Biochemist: A phenylalanine on a strand, with isoleucines nearby, marks this site on the glycolipid-binding domain-containing protein from Vagococcus carniphilus. We start from a helical minibinder.

Target: MKSIEFFNIETGAIEKGDLILSESLIIYNSTIQSGETFFEIGITINPDWSVNRFKITKNKAIILSGEKSDTFWFINQEPLITDESIDFIDISMTPFTNTLPINFMKESSSQKKTFPMLFLDVKKEQANICHQTYSFHTDFILYENMETNYSNQLTVDKNGIVVDYPNAFKRII

Starting binder: MATEEEILKVFAKYGGEFAEEILKAIKEGKLDEALEKYKKEAEKIYEKAKKGKPLSKKERRKFLAYVEYVDKFVLPELQ

Computed backbone of the complex, before any changes:
């Protein structure tokens, strides 16, 4: 088990996470206290870094949950209608989920790849499909949102966990 | 090893008032004392943030300056 903490640069909130790695399963759990609101994030991840399940609670109430069955997602127990195969999620409150496609790319030796992503907007309590491109450079990873043209240069540690997400998040443990 | 100049650059990235404090401390031979003050302030900011209390922009910048200082100059020497 590895303890991970992130600082949200915009809000000042701290995410306290635990990453559990095994041969058959990867689990990430975290908590965030933001003012009077308490968030919990749970993600069950396959050994290839694709996501199996996720759950996000706000003050103990589930606001977003999902489960993948074969190639189909159920989001808040409703089928997600799409013709795309979606393997990764992006949760708006944490940089941890950026690790997922990054580590997938490292294992597949990909230099640049665009992914359909399940974007989980915690503030709106909504899930949407977006497309994100990751490009490996010598000293950083270029992240791009293909719908908004937002981009940023990320750095990660040897395990692919984000260290610097400029103007958004900073790893502190 | 030009670590004092590199340390000054880290603090300047986050605010001119931090750069002024660090530069003054360097000139007076008191950089270690100044960094210890920033450590204690960063610890207070961290505890405040853990409780979910709002942080000012200056508090967030000061915290980030100290975190980057530790990442670049303290943690590599402990490896």
């Amino acid at each position: 088990m590895k303890s991970i903490e992130f600082f949200n640069i915009e809000t000042g909130a701290i995410e306290k996470g635990d990453l559990i790695l095994s041969e058959s399963l990867i689990i990430y759990n975290s908590t965030i206290q933001s003012g009077e609101t308490f968030f919990e994030i749970g993600i069950t991840i396959n050994p290839d870094w694709s996501v199996n399940r996720f759950k996000i609670t706000k003050n103990k109430a589930i606001i977003l949950s999902g489960e993948k069955s074969d190639t189909f997602w159920f989001i808040n127990q409703e089928p997600l209608i799409t013709d795309e195969s979606i393997d990764f999620i992006d949760i708006s409150m944490t940089p941890f989920t950026n690790t997922l496609p990054i580590n997938f790319m490292k294992e597949s030796s990909s230099q640049k790849k665009t992914f359909p992503m399940l974007f989980l907007d915690v503030k709106k309590e909504q899930a949407n499909i977006c497309h994100q491109t990751y490009s490996f450079h010598t000293d950083f990873i270029l992240y791009e949102n293909m719908e908004t043209n937002y981009s940023n240069q990320l750095t990660v540690d040897k395990n692919g966990i984000v260290v610097d997400y400029p103007n958004a998040f900073k790893r502190i443990i | 090893m030009a670590t004092e100049e590199e340390i000054l650059k880290v603090f300047a990235k986050y605010g001119g008032e931090f750069a002024e404090e660090i530069l003054k401390a360097i000139k007076e031979g008191k950089l270690d004392e100044a960094l210890e003050k920033y450590k204690k302030e960063a610890e207070k900011i961290y505890e405040k943030a853990k409780k979910g209390k709002p942080l000012s922009k200056k508090e967030r910048r000061k915290f980030l300056a100290y975190v980057e200082y530790v990442d670049k100059f303290v943690l590599p020497e402990l490896q």

Structural biologist: All structures and outcomes here are computed by a model, and none is confirmed by experiment.

Biochemist: How does A49V fare? The binder's Ala49, in helix 3, rests against target Ile14.

Structural biologist: It is far less likely to bind, by the model. No reliable pose emerges; the branched side chain may crowd this arrangement.

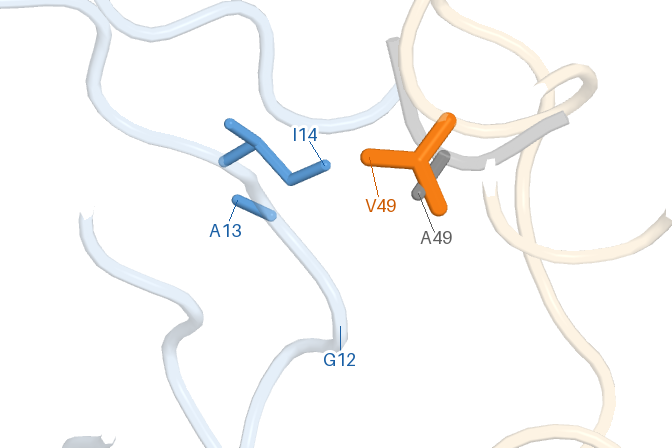
A49V near target Gly12, Ala13 and Ile14, with the old side chain gray, the new one orange and target residues blue. These views use one predicted model apiece and draw its polar contacts as dashes; the description keeps to bonds found in a majority of the models.

Biochemist: What about K50M with E77Q? Binder Lys50 sits near target Lys16, while Glu77, in a loop, has no lasting contact.

Structural biologist: The pair outperforms in silico and becomes the working design. Met50 lies against target Ile14 and Lys16, and Gln77 stays free. Relieving charge repulsion plausibly helps, though neither swap is isolated.

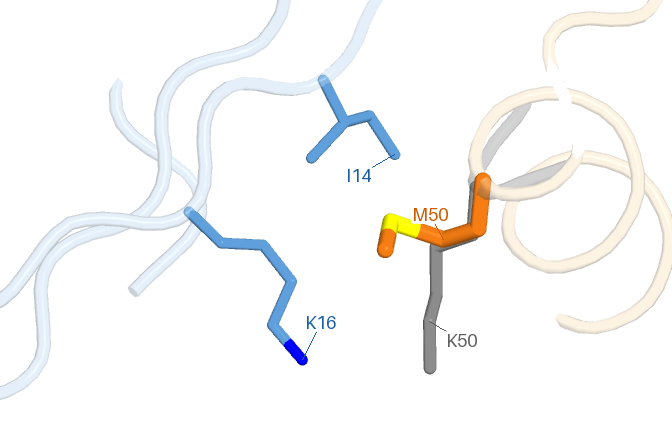
K50M beside target Ile14 and Lys16.

Biochemist: And G52S with F63N? The binder's loop residue Gly52 hydrogen-bonds to target Gly35, backbone to backbone; Phe63, in helix 4, contacts target Phe7 and Ile172.

Structural biologist: This mutant is far inferior by the score, with no dependable pose. Serine may strain the loop, or asparagine may suit the hydrophobic patch poorly.

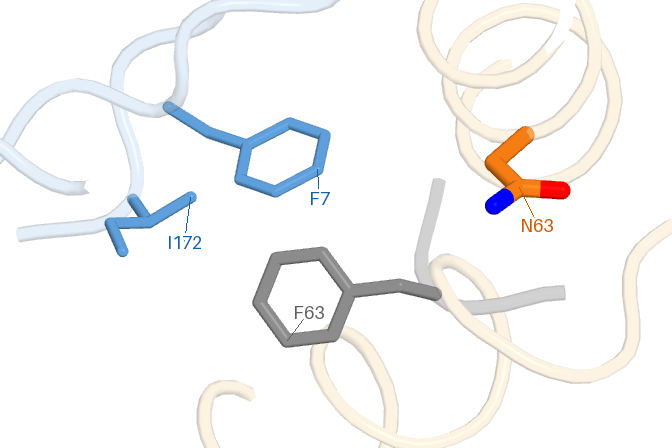
F63N laid onto the earlier design's pose, with target Phe7 and Ile172.

Biochemist: What if M50A trims the methionine touching target Ile14 and Lys16?

Structural biologist: Predicted affinity is about unchanged, so Met50 stays. Alanine only grazes those residues, suggesting that losing the lysine mattered more than gaining methionine's bulk.

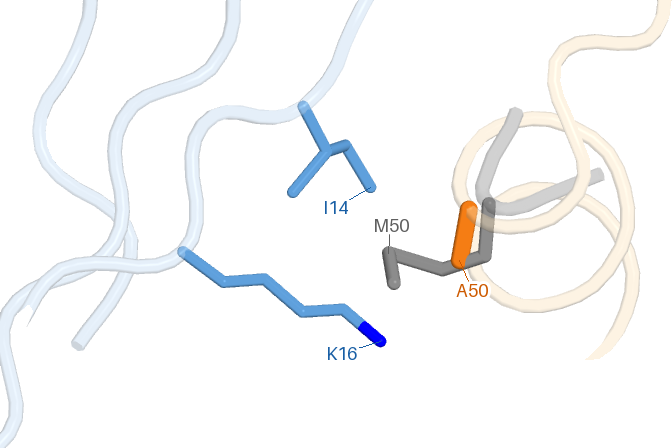
M50A beside target Ile14 and Lys16.

Biochemist: Take G52L with F63L, at the glycine bonded to target Gly35 and the ring against target Phe7 and Ile172.

Structural biologist: Affinity is expected to fall sharply. The model settles on no pose. Both mutants replacing Gly52 behave this way, so the loop may need glycine's flexibility, but both also change Phe63.

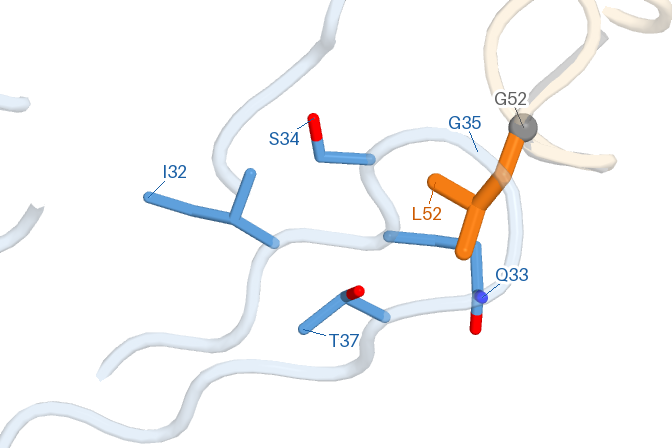
G52L laid onto the earlier design's pose, near target Gln33, Ser34 and Gly35.

Biochemist: How about K51F? Binder Lys51, in helix 3, just brushes target Gln33 and Gly35.

Structural biologist: It underperforms in silico. Phenylalanine makes the same faint contacts, which leave the drop unexplained.

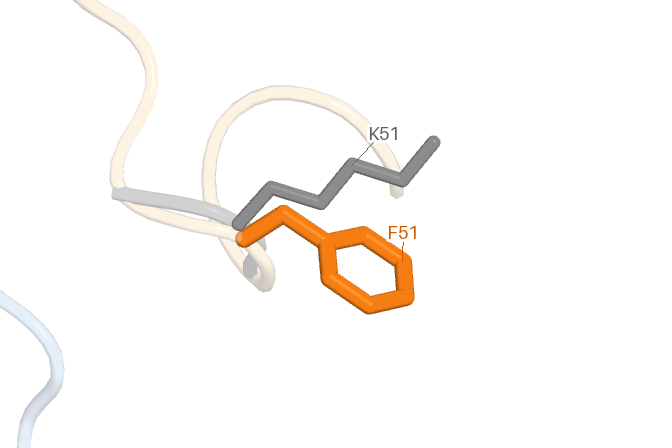
K51F, with no target residue close enough to draw.

Biochemist: And R60S with F63L? In helix 4, binder Arg60 touches target Phe7 and Gly12 and hydrogen-bonds to the Ile9 backbone; Phe63 covers target Phe7 and Ile172.

Structural biologist: By the model, binding is much less likely. Each new residue keeps only target Phe7, and neighboring contacts disappear too. Shorter side chains probably cannot span this patch, though the blame cannot be divided.

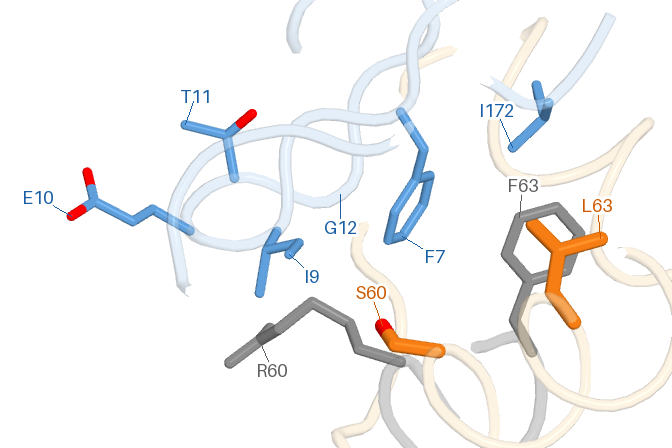
R60S and F63L among target Phe7, Ile9, Gly12 and Ile172.

Biochemist: What does V67K do? Binder Val67, in helix 4, lies against target Lys170 and Ile172.

Structural biologist: It is expected to reduce affinity. Lysine keeps both contacts but brings positive charge near target Lys170, a likely cost.

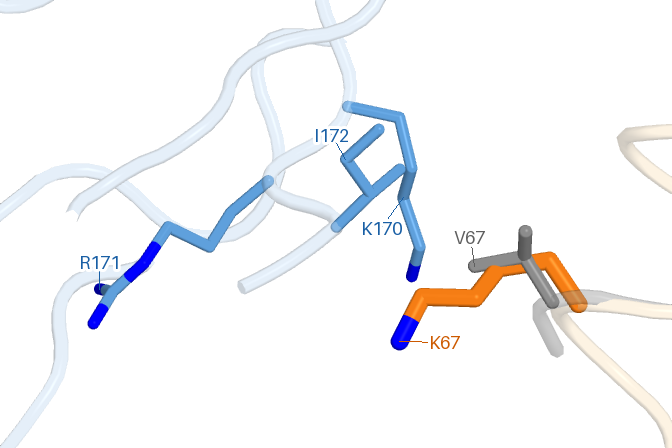
V67K beside target Lys170, Arg171 and Ile172.

Biochemist: Then D71N, where the binder's helix 4 aspartate forms a salt bridge with target Lys170?

Structural biologist: The mutant is superior by the score and becomes the working design. Asn71 hydrogen-bonds to the target's Arg171 backbone, binder Glu68 takes over the salt bridge, and binder Arg60 also bonds to the target's Glu10 backbone. These gains apparently outweigh the packing lost by binder Tyr46 and Val67.

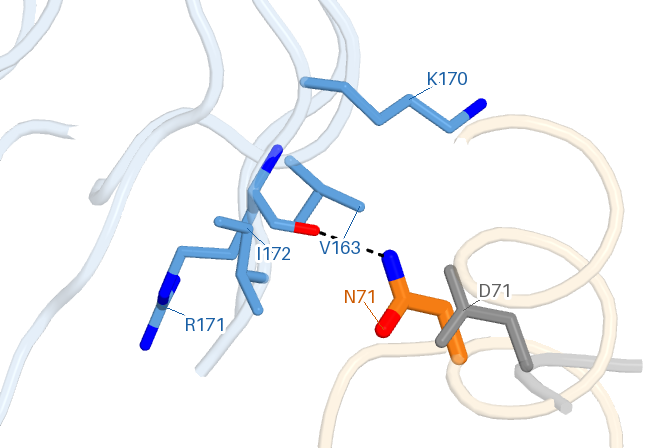
D71N near target Val163, Lys170 and Arg171.

Biochemist: What of A49N with R60I? Ala49 touches target Ile14; Arg60 contacts target Phe7 and the backbone of Ile9 and Glu10.

Structural biologist: Together they underperform badly in silico, leaving no credible pose. Isoleucine cannot make arginine's side-chain hydrogen bonds, and asparagine is polar for a partner of target Ile14; either could be responsible.

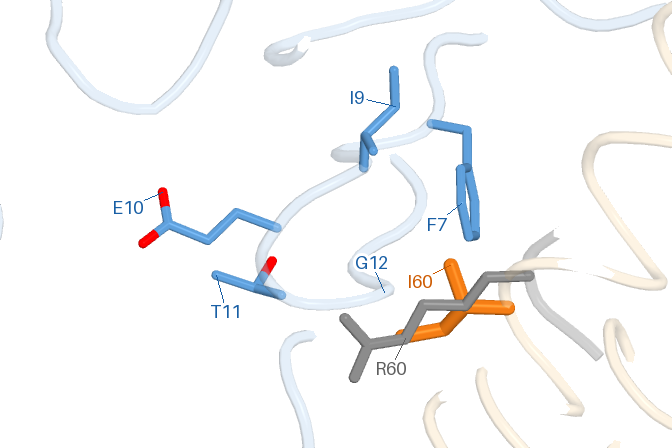
R60I near target Phe7, Ile9 and Glu10.

Biochemist: And K39E, at a helix 3 lysine without a stable target contact?

Structural biologist: The two are about level by the score, so Lys39 remains. Glutamate finds no partner either, which probably makes the charge reversal harmless.

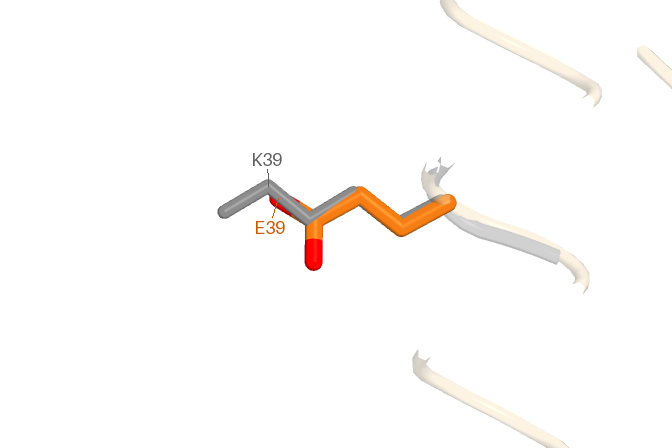
K39E, with no target residue near enough to show.

Biochemist: How does A49V fare with L64A? Ala49 meets target Ile14, and Leu64, in helix 4, touches target Phe7, Ile9 and Lys170.

Structural biologist: This pair is expected to enhance affinity and is carried forward. Val49 reaches target Ile14 and Gln33, Ala64 retains only Ile9, and binder Gly52 bonds to the target's Glu36 backbone. Valine alone was heavily penalized earlier, so the smaller residue at 64 may let the binder shift to accommodate it. However, the intervening swaps could also matter.

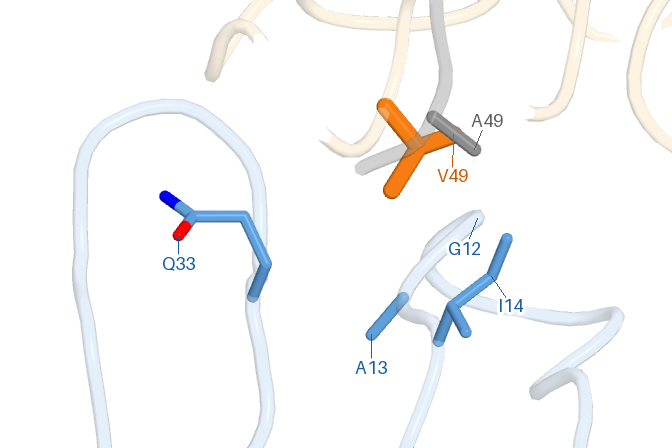
A49V among target Gly12, Ala13, Ile14 and Gln33.

Biochemist: Consider Y46W with M50N. Binder Tyr46, in helix 3, hydrogen-bonds to target Glu5 and, like Met50, contacts target Ile14.

Structural biologist: The model makes it far less likely to bind and offers no trustworthy pose. Tryptophan is larger and lacks the hydroxyl, which I suspect matters, but asparagine may contribute.

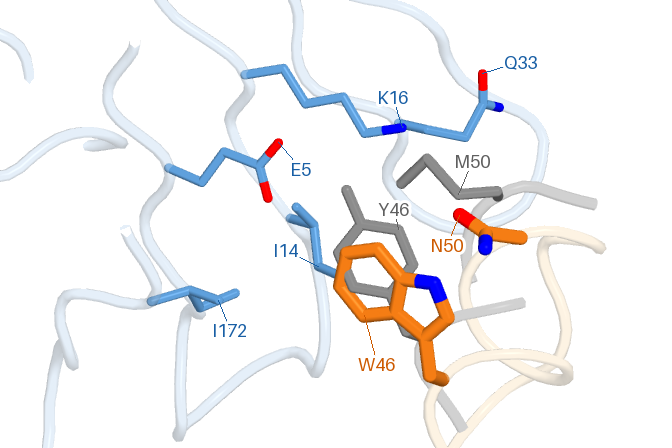
Y46W and M50N near target Glu5, Ile14 and Lys16.

Biochemist: What about F63M alone, replacing the ring against target Phe7 and Ile172?

Structural biologist: It performs about equally in silico, and Phe63 is retained. Methionine keeps target Phe7 while binder Val67 picks up Ile172, perhaps compensating. An aromatic ring seems dispensable here.

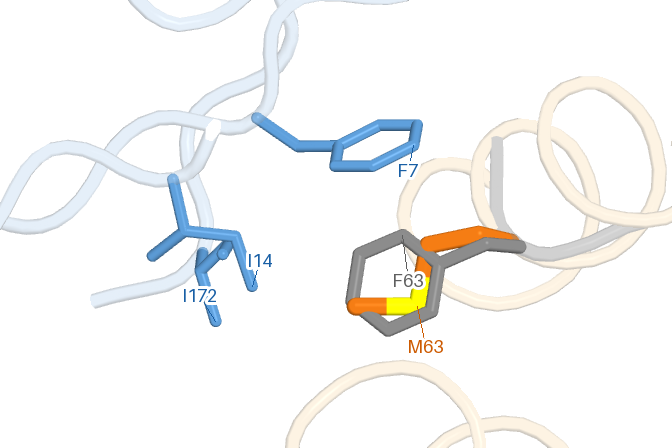
F63M with target Phe7, Ile14 and Ile172.

Biochemist: And Y46A with L78V? Tyr46 engages target Glu5 and Ile14; Leu78, in the binder's tail, skims target Asp157 and Val163.

Structural biologist: That mutant is inferior by the score. Ala46 loses target Glu5 and scarcely reaches Ile14, while Val78 settles against target Thr155 and Val163. Losing tyrosine's ring and hydrogen bond is the likelier cause, though it is not isolated.

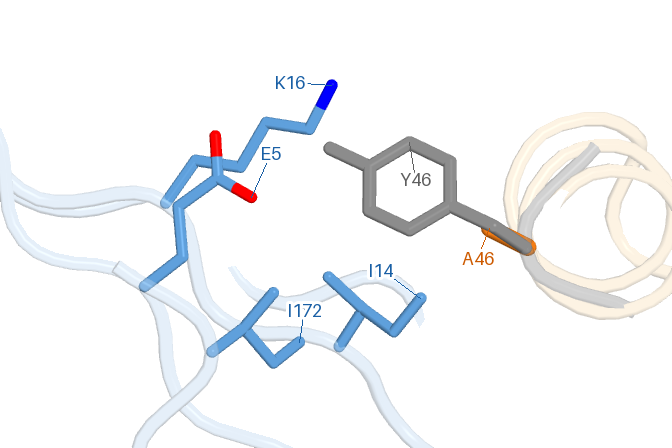
Y46A near target Glu5 and Ile14.

Biochemist: What happens with Y14K and V49T? Binder Tyr14, in helix 1, leans on target Lys170 and hydrogen-bonds to it; Val49 touches target Ile14 and Gln33.

Structural biologist: They are expected to reduce affinity greatly. Binder Lys14 holds no contact. Thr49 keeps target Ile14 and bonds to the Gly12 backbone, but the binder loop's bond to target Glu36 vanishes. Either the lost tyrosine or the more polar threonine could explain it.

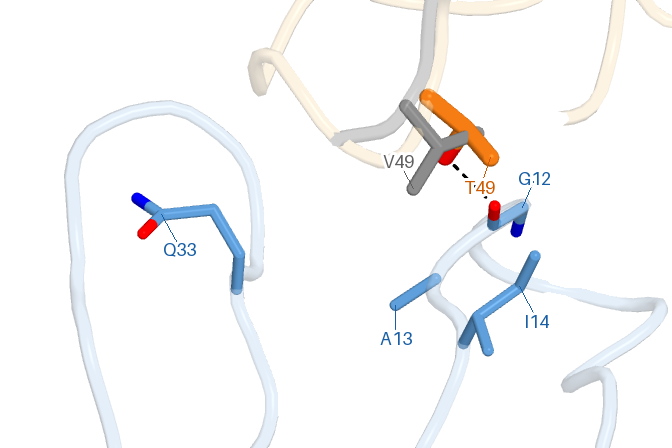
V49T among target Gly12, Ala13, Ile14 and Gln33.

Biochemist: Which design comes out best?

Structural biologist: The one carrying A49V, K50M, L64A, D71N and E77Q. It far outperforms the start in silico, with a confidently predicted interface.

Final binder: MATEEEILKVFAKYGGEFAEEILKAIKEGKLDEALEKYKKEAEKIYEKVMKGKPLSKKERRKFAAYVEYVNKFVLPQLQ

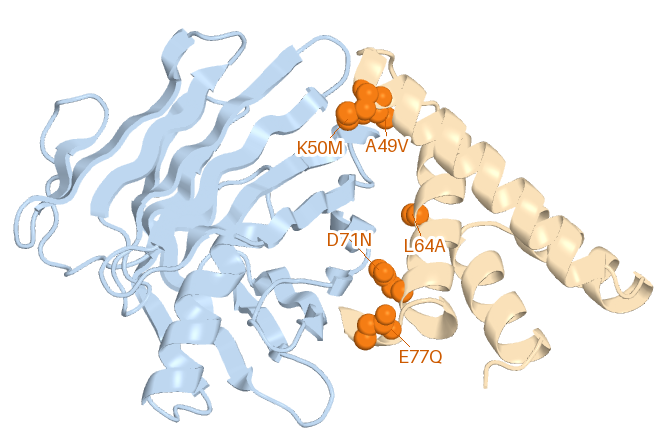
The final complex, with the target pale blue, the binder pale orange and side chains that differ from the start as orange spheres.

Biochemist: So what does this target want?

Structural biologist: The predictions favor hydrophobic cover for its Phe7, Ile14 and Ile172, edged with hydrogen bonds. On the binder, that means phenylalanine or methionine at 63, an uncharged residue at 50, and valine at 49 when accompanied by alanine at 64. Asn71 suits the target's Arg171 backbone, with binder Glu68 pairing with target Lys170.

They also favor keeping binder Tyr46 for target Glu5, Tyr14 for target Lys170, and Gly52 and Arg60 for the target's loop backbones, although those four change only in double mutants. Avoid lysine at binder positions 50 and 67, near the target's own lysines, phenylalanine at 51, and assuming that extra bulk at 49 fits regardless of its surroundings.